# Substitutions in an antibody Fv against DsrF

The target is the intracellular sulfur oxidation protein DsrF from Moorella.

Target sequence: MVLIPSAPYGTAAMVEGYRYAIGMASLEVDTTVVLLDDGVWAVYPGQNPKALQMKSLGEAFASIEDMGVKLLVSRESLEERGIPEDKILAGRVVDRAGLGEALAGAEGIIQF

Starting Fv, with VH and VL each numbered sequentially: VH: QITLKESGPTLVKPTQTLTLTCTVSGFSLRHYSVHWIRQPPGKALEWLGVIYFNGKAKYNAAFMSRLTITKDNSKNQVVLTMNNMDPVDTATYYCARGEFGDFRLKYWGQGTLVTVSS VL: DIQMTQSPSSLSASVGDRVTITCKASQDVLNLLAWYQQKPGKAPKLLIYDASTRETGVPDRFSGSGYGTDFTFTISSLQPEDIATYFCQQALLPPVTFGQGTKLEIK

Backbone model:
């Protein structure tokens, strides 16, 4: 299963995506979270003027890998926002082709 | 009828190793994380650590050098081991079930008081 | 680590009074905040999660509010059985951290 949190206008949808990913992993579902568009600010909160309070979300998303949740981050979304991929807090950076492969292999996709 | 129950020694001498067992019923350790929390008499709760449903443990940094949490899913048991006990470690020790979606703790064991004294 | 600071540390009130306890987080915890009641010799009991959601079976005189770093727990009309220690907990990420507690007494 692949989760694609996109949250252009707030943190509430990202929190619900975080909770859903943990819940699915606890049911032994192979769970991947994909950060794209404005969701990529979660893993680069210190430099985002709009996300001065996203530090805690970034730490939360970094922590879910301990529960077996895979975390992917869109390279194109980072580039569009000027975010250096070597400075992100967590997650594996994938390009459009890698993201397409992850989505094609997923048995279910939910967007927040 | 979800239950958790802590068992083990109630008196430990300084420098000895404490071993506590949390026996669970009504849920599967394959699907739920279990946390250990302690409370010194009259003081605040201190989180010790968690063992996640996938078997990975995470510890409070203040205790991680002497703390181990393990489990056996088939026996419904979670085991806390804490080395080099000191009188300041005197506390009631609880196990609690993690919930889906965050770190709130709905179901707690009754707790067991462990006294560390010569 | 996220520090949770409660105030007041103790509180005396009369039956029927409105009681308010505050909890401050050292960093943003969004709405992932829980409130517990603990009576002497007992394990904590979860009352409120997600800052404002009552757990099943919790009387509606108990309520919570807040978002981010500043949270409030309220008992709208204190009952004799509400004598306990109350504390908050951030539920966002490990290490799990708790407030120091507020001991509530009847005048």
């Amino acid at each position: 299963m692949v989760l694609i949190p996109s949250a252009p206008y707030g943190t509430a949808a990202m929190v619900e995506g975080y909770r859903y990913a943990i819940g699915m992993a606890s049911l032994e579902v192979d769970t991947t979270v994909v950060l794209l568009d404005d969701g990529v600010w979660a893993v680069y909160p210190g430099q985002n003027p709009k996300a001065l309070q996203m530090k805690s979300l970034g730490e939360a998303f970094a922590s879910i890998e301990d529960m077996g949740v895979k975390l992917l981050v869109s390279r194109e979304s980072l580039e569009e926002r000027g975010i250096p991929e070597d400075k992100i807090l967590a997650g594996r950076v994938v390009d459009r082709a890698g993201l397409g492969e992850a989505l094609a292999g997923a048995e279910g996709i939910i967007q927040f | 009828q979800i239950t958790l129950k802590e068992s083990g020694p109630t008196l430990v001498k300084p420098t000895q190793t404490l071993t506590l067992t949390c026996t669970v019923s009504g849920f599967s350790l394959r699907h739920y994380s279990v946390h250990w929390i302690r409370q010194p008499p009259g003081k605040a709760l201190e989180w010790l650590g968690v063992i996640y449903f996938n078997g990975k443990a995470k510890y409070n940094a203040a205790f991680m050098s002497r703390l181990t949490i393990t489990k056996d899913n088939s026996k419904n048991q979670v085991v806390l081991t804490m080395n080099n006990m000191d009188p300041v470690d005197t506390a009631t020790y609880y196990c609690a079930r993690g919930e889906f979606g965050d770190f709130r703790l709905k179901y707690w064991g009754q707790g067991t008081l462990v006294t560390v004294s010569s | 680590d996220i520090q949770m600071t409660q105030s007041p540390s103790s509180l005396s009130a009369s039956v029927g009074d409105r009681v308010t306890i505050t909890c401050k987080a050292s960093q943003d915890v969004l709405n992932l905040l829980a409130w517990y009641q603990q009576k002497p010799g007992k394990a904590p009991k979860l009352l409120i999660y997600d800052a404002s959601t009552r757990e099943t079976g919790v009387p509606d005189r108990f309520s919570g509010s807040g978002y981010g770093t500043d949270f409030t727990f309220t008992i709208s009309s204190l009952q004799p059985e509400d004598i306990a220690t109350y504390f908050c907990q951030q539920a966002l990420l490990p290490p799990v951290t708790f407030g120091q507690g507020t001991k509530l007494e009847i005048k």

All structures and binding outcomes here are computed predictions, not measurements.

## Step 1: VH D102L

If the binder is given VH D102L, it is predicted to bind no differently. This CDR-H3 position trades a salt bridge with target R19 for hydrophobic contact with target I22 and M67, while VH F100 and F103 lose their packing. Gains and losses may cancel, and the start remains the working design.

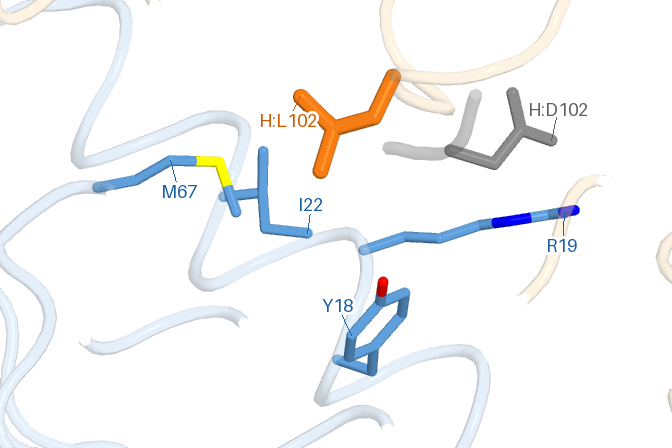
VH D102L, with the old side chain gray, the new one orange, and target Y18, R19, I22 and M67 blue. Only one of the repeated predictions is pictured each time, with dashes for its possible hydrogen bonds; the text goes by what most predictions agree on, which may be fewer bonds.

## Step 2: VL L93F

Consider VL L93F, which improves predicted binding. Both side chains lie against target E59 and A60 from CDR-L3, and VL L32 now also reaches target R19. The broader ring probably covers this helical surface better. VL F93 joins the working design.

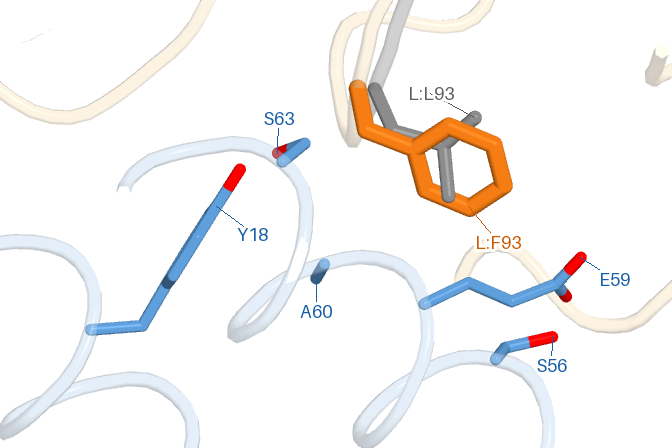
VL L93F beside target S56, E59, A60 and S63.

## Step 3: VH F53R

The VH F53R variant is expected to bind less tightly than the working design. In CDR-H2, arginine keeps contact with target A25 and S26, hydrogen-bonds to the A25 backbone and reaches E28. However, it leaves target M67, as do VH N54 and F103. Uncovering that methionine may outweigh the polar gains, so phenylalanine stays.

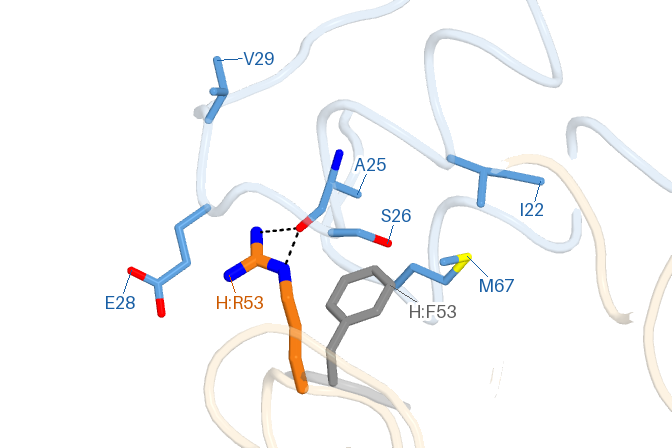
VH F53R with target A25, S26, E28 and M67.

## Step 4: VH N54S

For VH N54S, predicted binding deteriorates relative to the working design. The CDR-H2 asparagine hydrogen-bonds to the target backbone at D66 and M67. Serine still touches M67 but bonds only to D66, perhaps because it is too short. The salt bridge from VH K58 to target D66 also goes. Asparagine is retained.

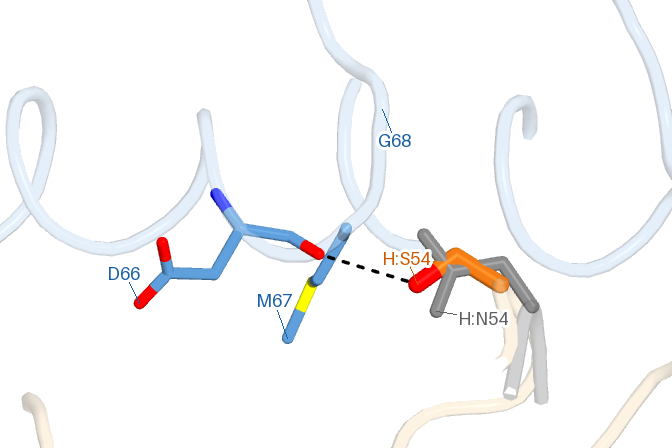
VH N54S near target D66, M67 and G68.

## Step 5: VH G101F

Given VH G101F, the binder is expected to perform much as before. The CDR-H3 glycine only grazes target R19 and I22, whereas phenylalanine rests against R19. VH K58 again loses target D66, which suggests that this bridge matters little. Glycine stays.

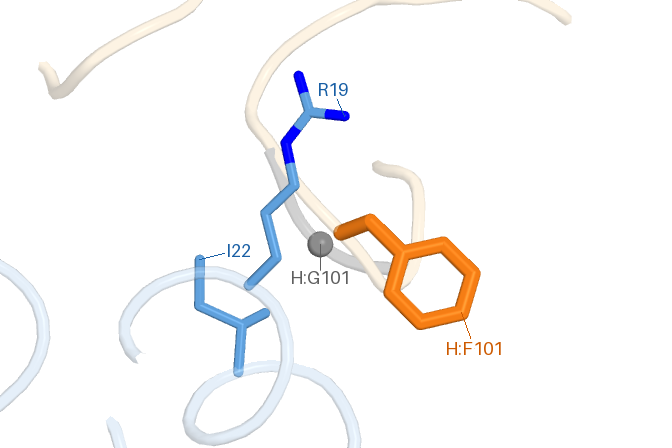
VH G101F beside target R19 and I22.

## Step 6: VH F103Y

Take VH F103Y, which worsens modelled binding and is dropped. Either CDR-H3 ring contacts target M67, and VH H31 even gains a bond to the target S26 backbone, so the contacts do not explain the loss. Possibly the hydroxyl is costly to bury in these nonpolar surroundings.

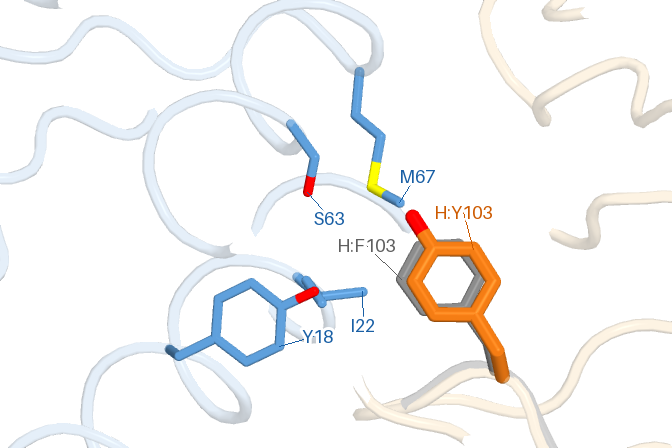
VH F103Y among target Y18, I22, S63 and M67.

## Step 7: VL L30Y

The VL L30Y variant is predicted to bind more tightly than the working design. The CDR-L1 leucine touches target V15, Q53 and L57. Tyrosine gives up Q53 but adds T11, S56 and a hydrogen bond to the L57 backbone, while VL L92 settles against target Y18. A ring with a polar tip seems well suited to spanning these helices. VL Y30 is carried forward alongside F93.

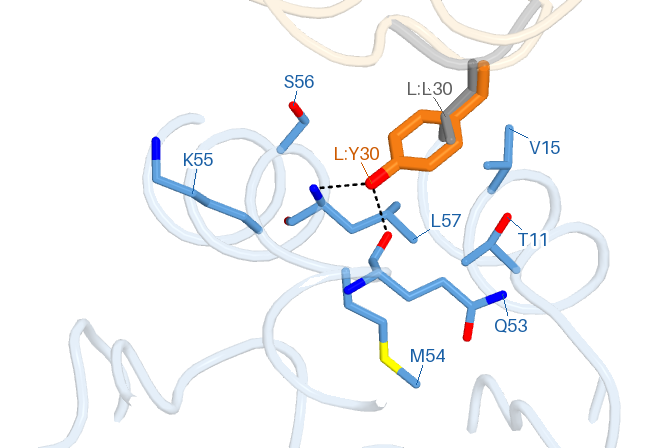
VL L30Y with target T11, V15, Q53, S56 and L57.

## Step 8: VL P94N

With VL P94N, predicted binding falls far below that of the working design. The CDR-L3 proline merely brushes target S63, while the asparagine's backbone bonds to target K55. Meanwhile VL D28 and Y30 lose target S56, and Y30 moves its hydrogen bond from target L57 to P8. Proline probably holds the loop in a shape that seats VL as a whole, and it is kept.

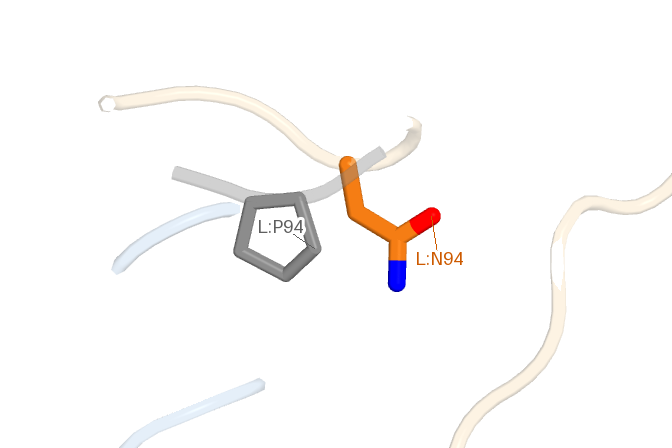
VL P94N, with the old binder laid onto the new pose and no target residue close enough to draw.

## Step 9: VH G101F

If VH G101F is made with VL Y30 in place, predicted binding again stays level. Glancing contacts with target R19, I22 and G23 give way to packing against R19, and VH F100 gains a main-chain hydrogen bond with target G23. There appears to be room for a ring but no reward, and glycine remains.

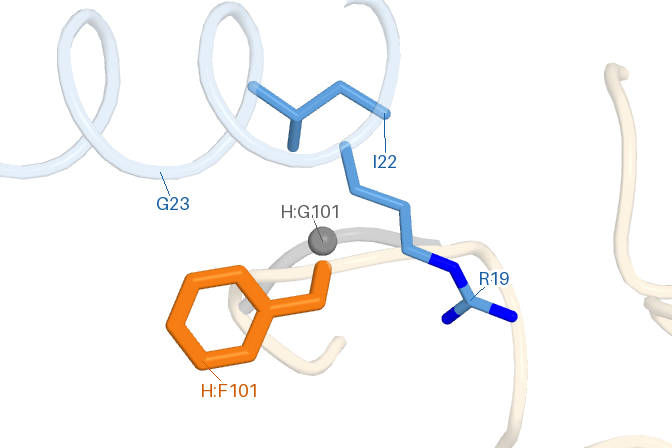
VH G101F near target R19, I22 and G23.

## Step 10: VH K106G

Consider VH K106G, which leaves computed binding alone. Neither residue makes a lasting contact with the target from this CDR-H3 position, so the side chain seems dispensable. The working design is unchanged.

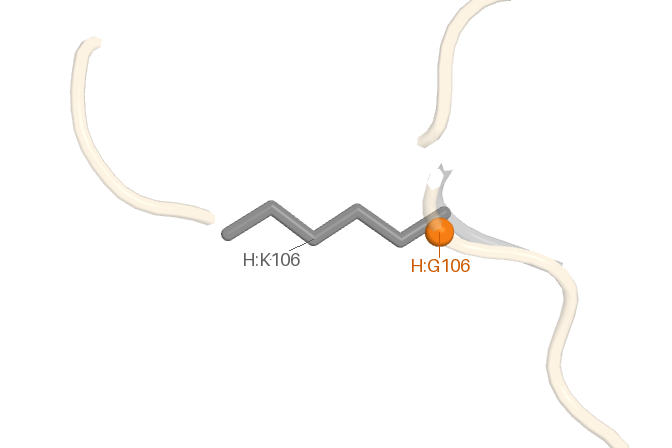
VH K106G, with no target residue near enough to show.

## Step 11: VL Y30K

The VL Y30K variant is expected to bind more weakly than the working design. Lysine still lies along target V15 and L57, but loses T11 and S56 and bonds to the backbone of P8 instead of L57. VL Q27 also loses its bond to target S56. A slim, flexible chain apparently cannot replace the ring, so tyrosine stays.

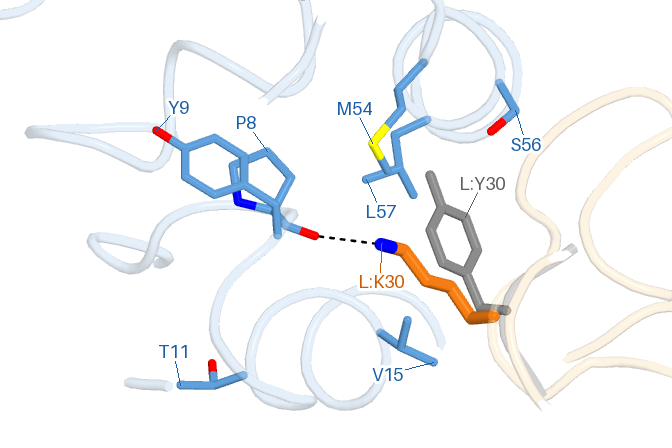
VL Y30K with target P8, T11, V15, S56 and L57.

## Step 12: VH H31N

For VH H31N, predicted binding persists unchanged. The CDR-H1 histidine leans on target E28, whereas asparagine hydrogen-bonds to the target S26 backbone. This looks like an even exchange, and it is not adopted.

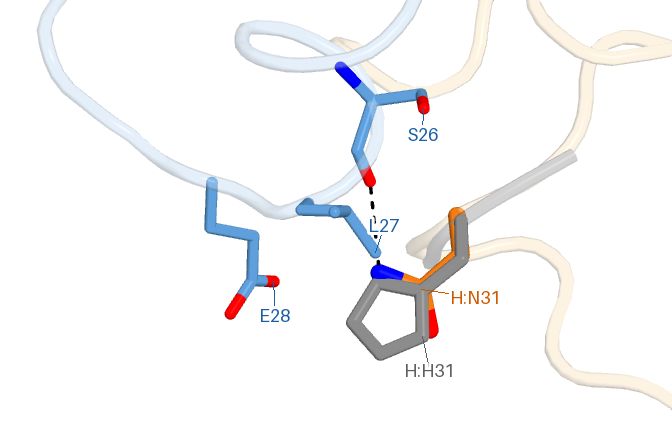
VH H31N beside target S26, L27 and E28.

## Step 13: VL L92W

If the binder receives VL L92W, it is predicted to bind worse. In CDR-L3, tryptophan keeps leucine's contacts with target Y18, S56 and A60, adds V15 and L57, and hydrogen-bonds to S56. But VL Q27 and Y30 lose target S56, and Y30 loses its bond to the target L57 backbone. The indole seems to gain ground by crowding its neighbours. Leucine is retained.

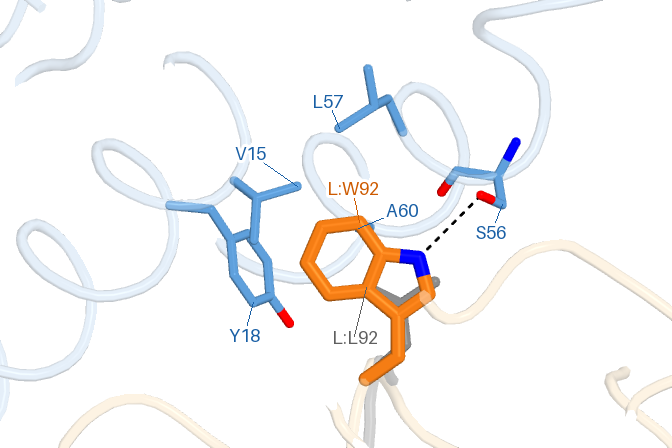
VL L92W among target V15, Y18, S56, L57 and A60.

## Step 14: VH F53Y

Take VH F53Y, which leaves modelled binding about the same. Unlike arginine, tyrosine preserves the packing against target A25, S26 and M67. It also bonds to the A25 and M67 backbones, but VH N54 loses its hold on target M67, perhaps cancelling the gain. Phenylalanine stays.

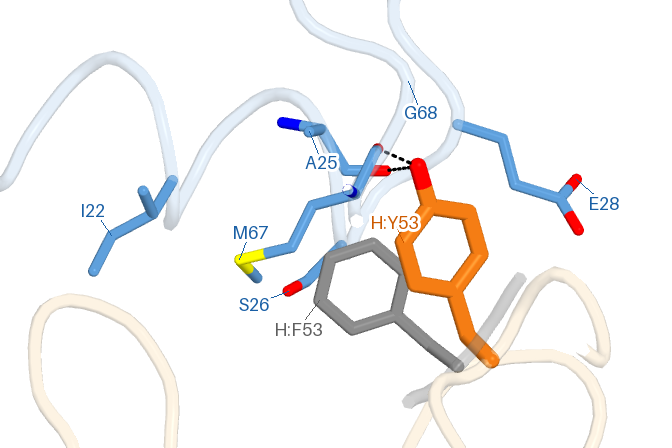
VH F53Y near target A25, S26 and M67.

## Step 15: VH D102T

The VH D102T variant is expected to bind as well as the working design. The salt bridge with target R19 becomes simple packing, and VH F100 shifts from target S26 to G23. As with leucine, the charge appears unnecessary here. The substitution is not carried forward.

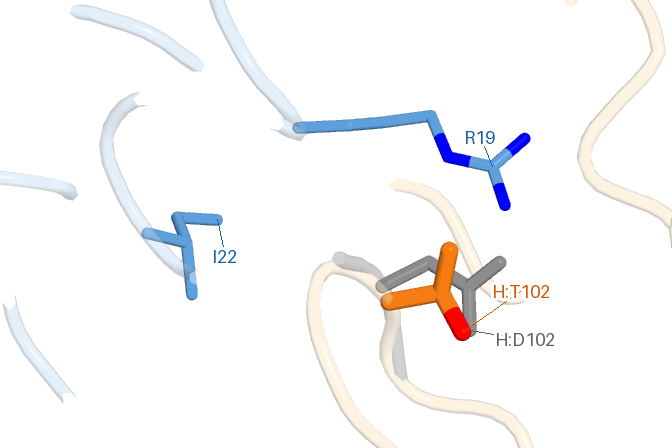
VH D102T beside target R19 and I22.

## Step 16: VH K56H

With VH K56H, predicted binding holds steady. The CDR-H2 lysine lies against target D66 and pairs with its charge, while histidine bonds to its backbone instead. An ion pair exposed to water often contributes little, which may apply here. Lysine remains.

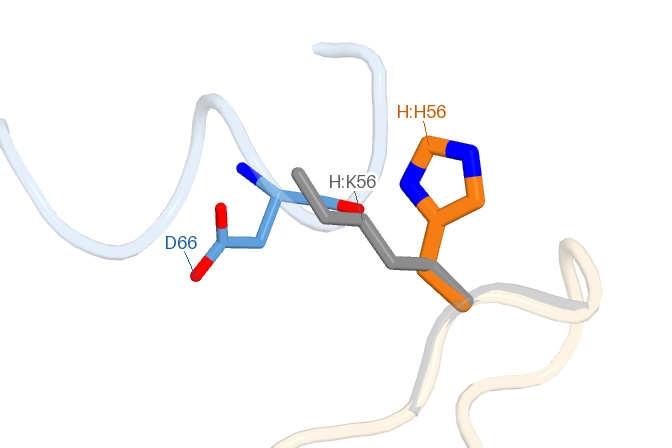
VH K56H with target D66.

## Step 17: VL L32E

Given VL L32E, the binder is predicted to bind no differently. In CDR-L1, glutamate keeps leucine's contact with target R19 and adds a salt bridge, and VH F103 picks up target I22. The cost of stripping water from the carboxylate may offset the pairing. Leucine stays.

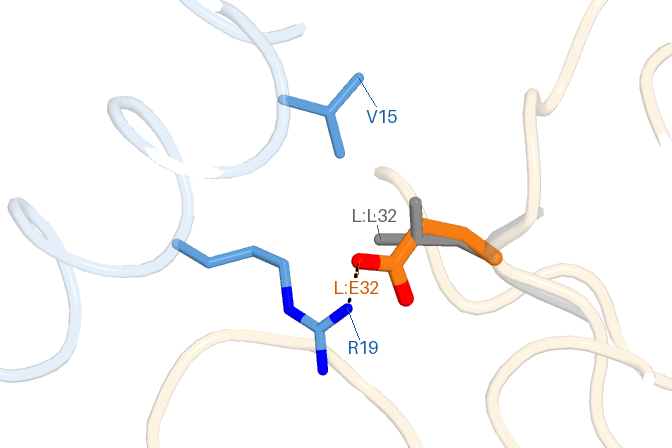
VL L32E near target V15 and R19.

## Step 18: VL D50N

Consider VL D50N, which leaves predicted binding where it is. The CDR-L2 salt bridge with target R19 becomes a hydrogen bond, and VL N31 also bonds to that arginine. Neutral partners seem to serve equally well, and the working design stands.

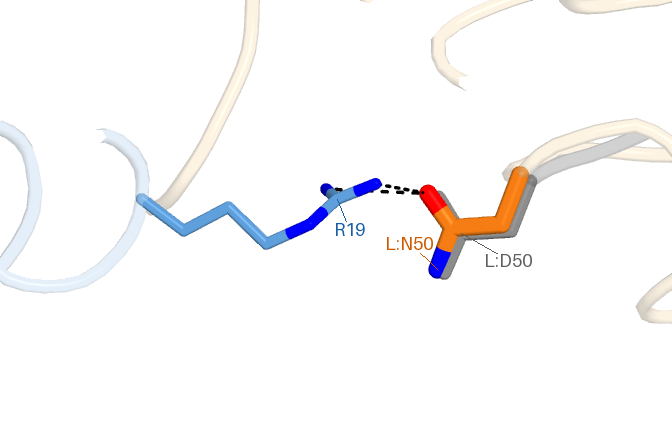
VL D50N beside target R19.

## The design with VL L30Y and VL L93F

The best design overall carries VL L30Y and VL L93F. It is predicted to bind far better than the start, with a confidently modelled interface.

Final sequence: VH: QITLKESGPTLVKPTQTLTLTCTVSGFSLRHYSVHWIRQPPGKALEWLGVIYFNGKAKYNAAFMSRLTITKDNSKNQVVLTMNNMDPVDTATYYCARGEFGDFRLKYWGQGTLVTVSS VL: DIQMTQSPSSLSASVGDRVTITCKASQDVYNLLAWYQQKPGKAPKLLIYDASTRETGVPDRFSGSGYGTDFTFTISSLQPEDIATYFCQQALFPPVTFGQGTKLEIK

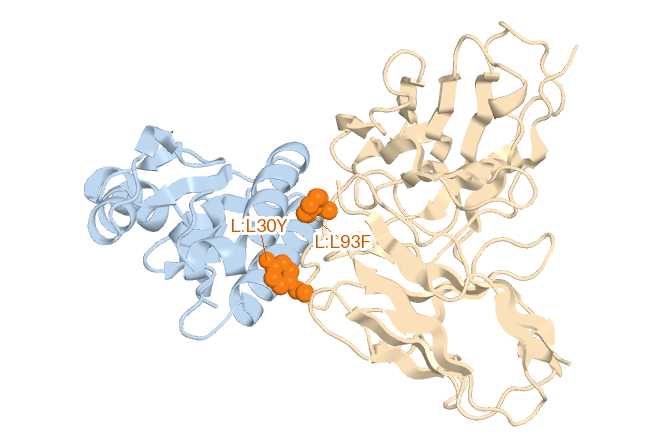
The final complex, with the target pale blue, the binder pale orange, and the substituted VL Y30 and F93 side chains as orange spheres.

## What DsrF wants from a binder

The predictions favor aromatic side chains against the target's helices: tyrosine at VL 30, spanning target T11, V15, S56 and L57, and phenylalanine at VL 93, over target S56, E59 and A60. Nearby, they prefer leucine to tryptophan at VL 92 and strongly prefer proline to asparagine at VL 94.

Around target M67, they favor phenylalanine or tyrosine at VH 53, phenylalanine at VH 103, and asparagine at VH 54 to engage the target backbone. Individual salt bridges to target R19 and D66 appear replaceable, and adding another to R19 brings no predicted gain.

They argue against long, charged side chains at VH 53 or VL 30, a hydroxyl on the VH 103 ring, shortening VH 54 to serine, and substitutions in CDR-L3 that gain contacts while disturbing those of VL Y30.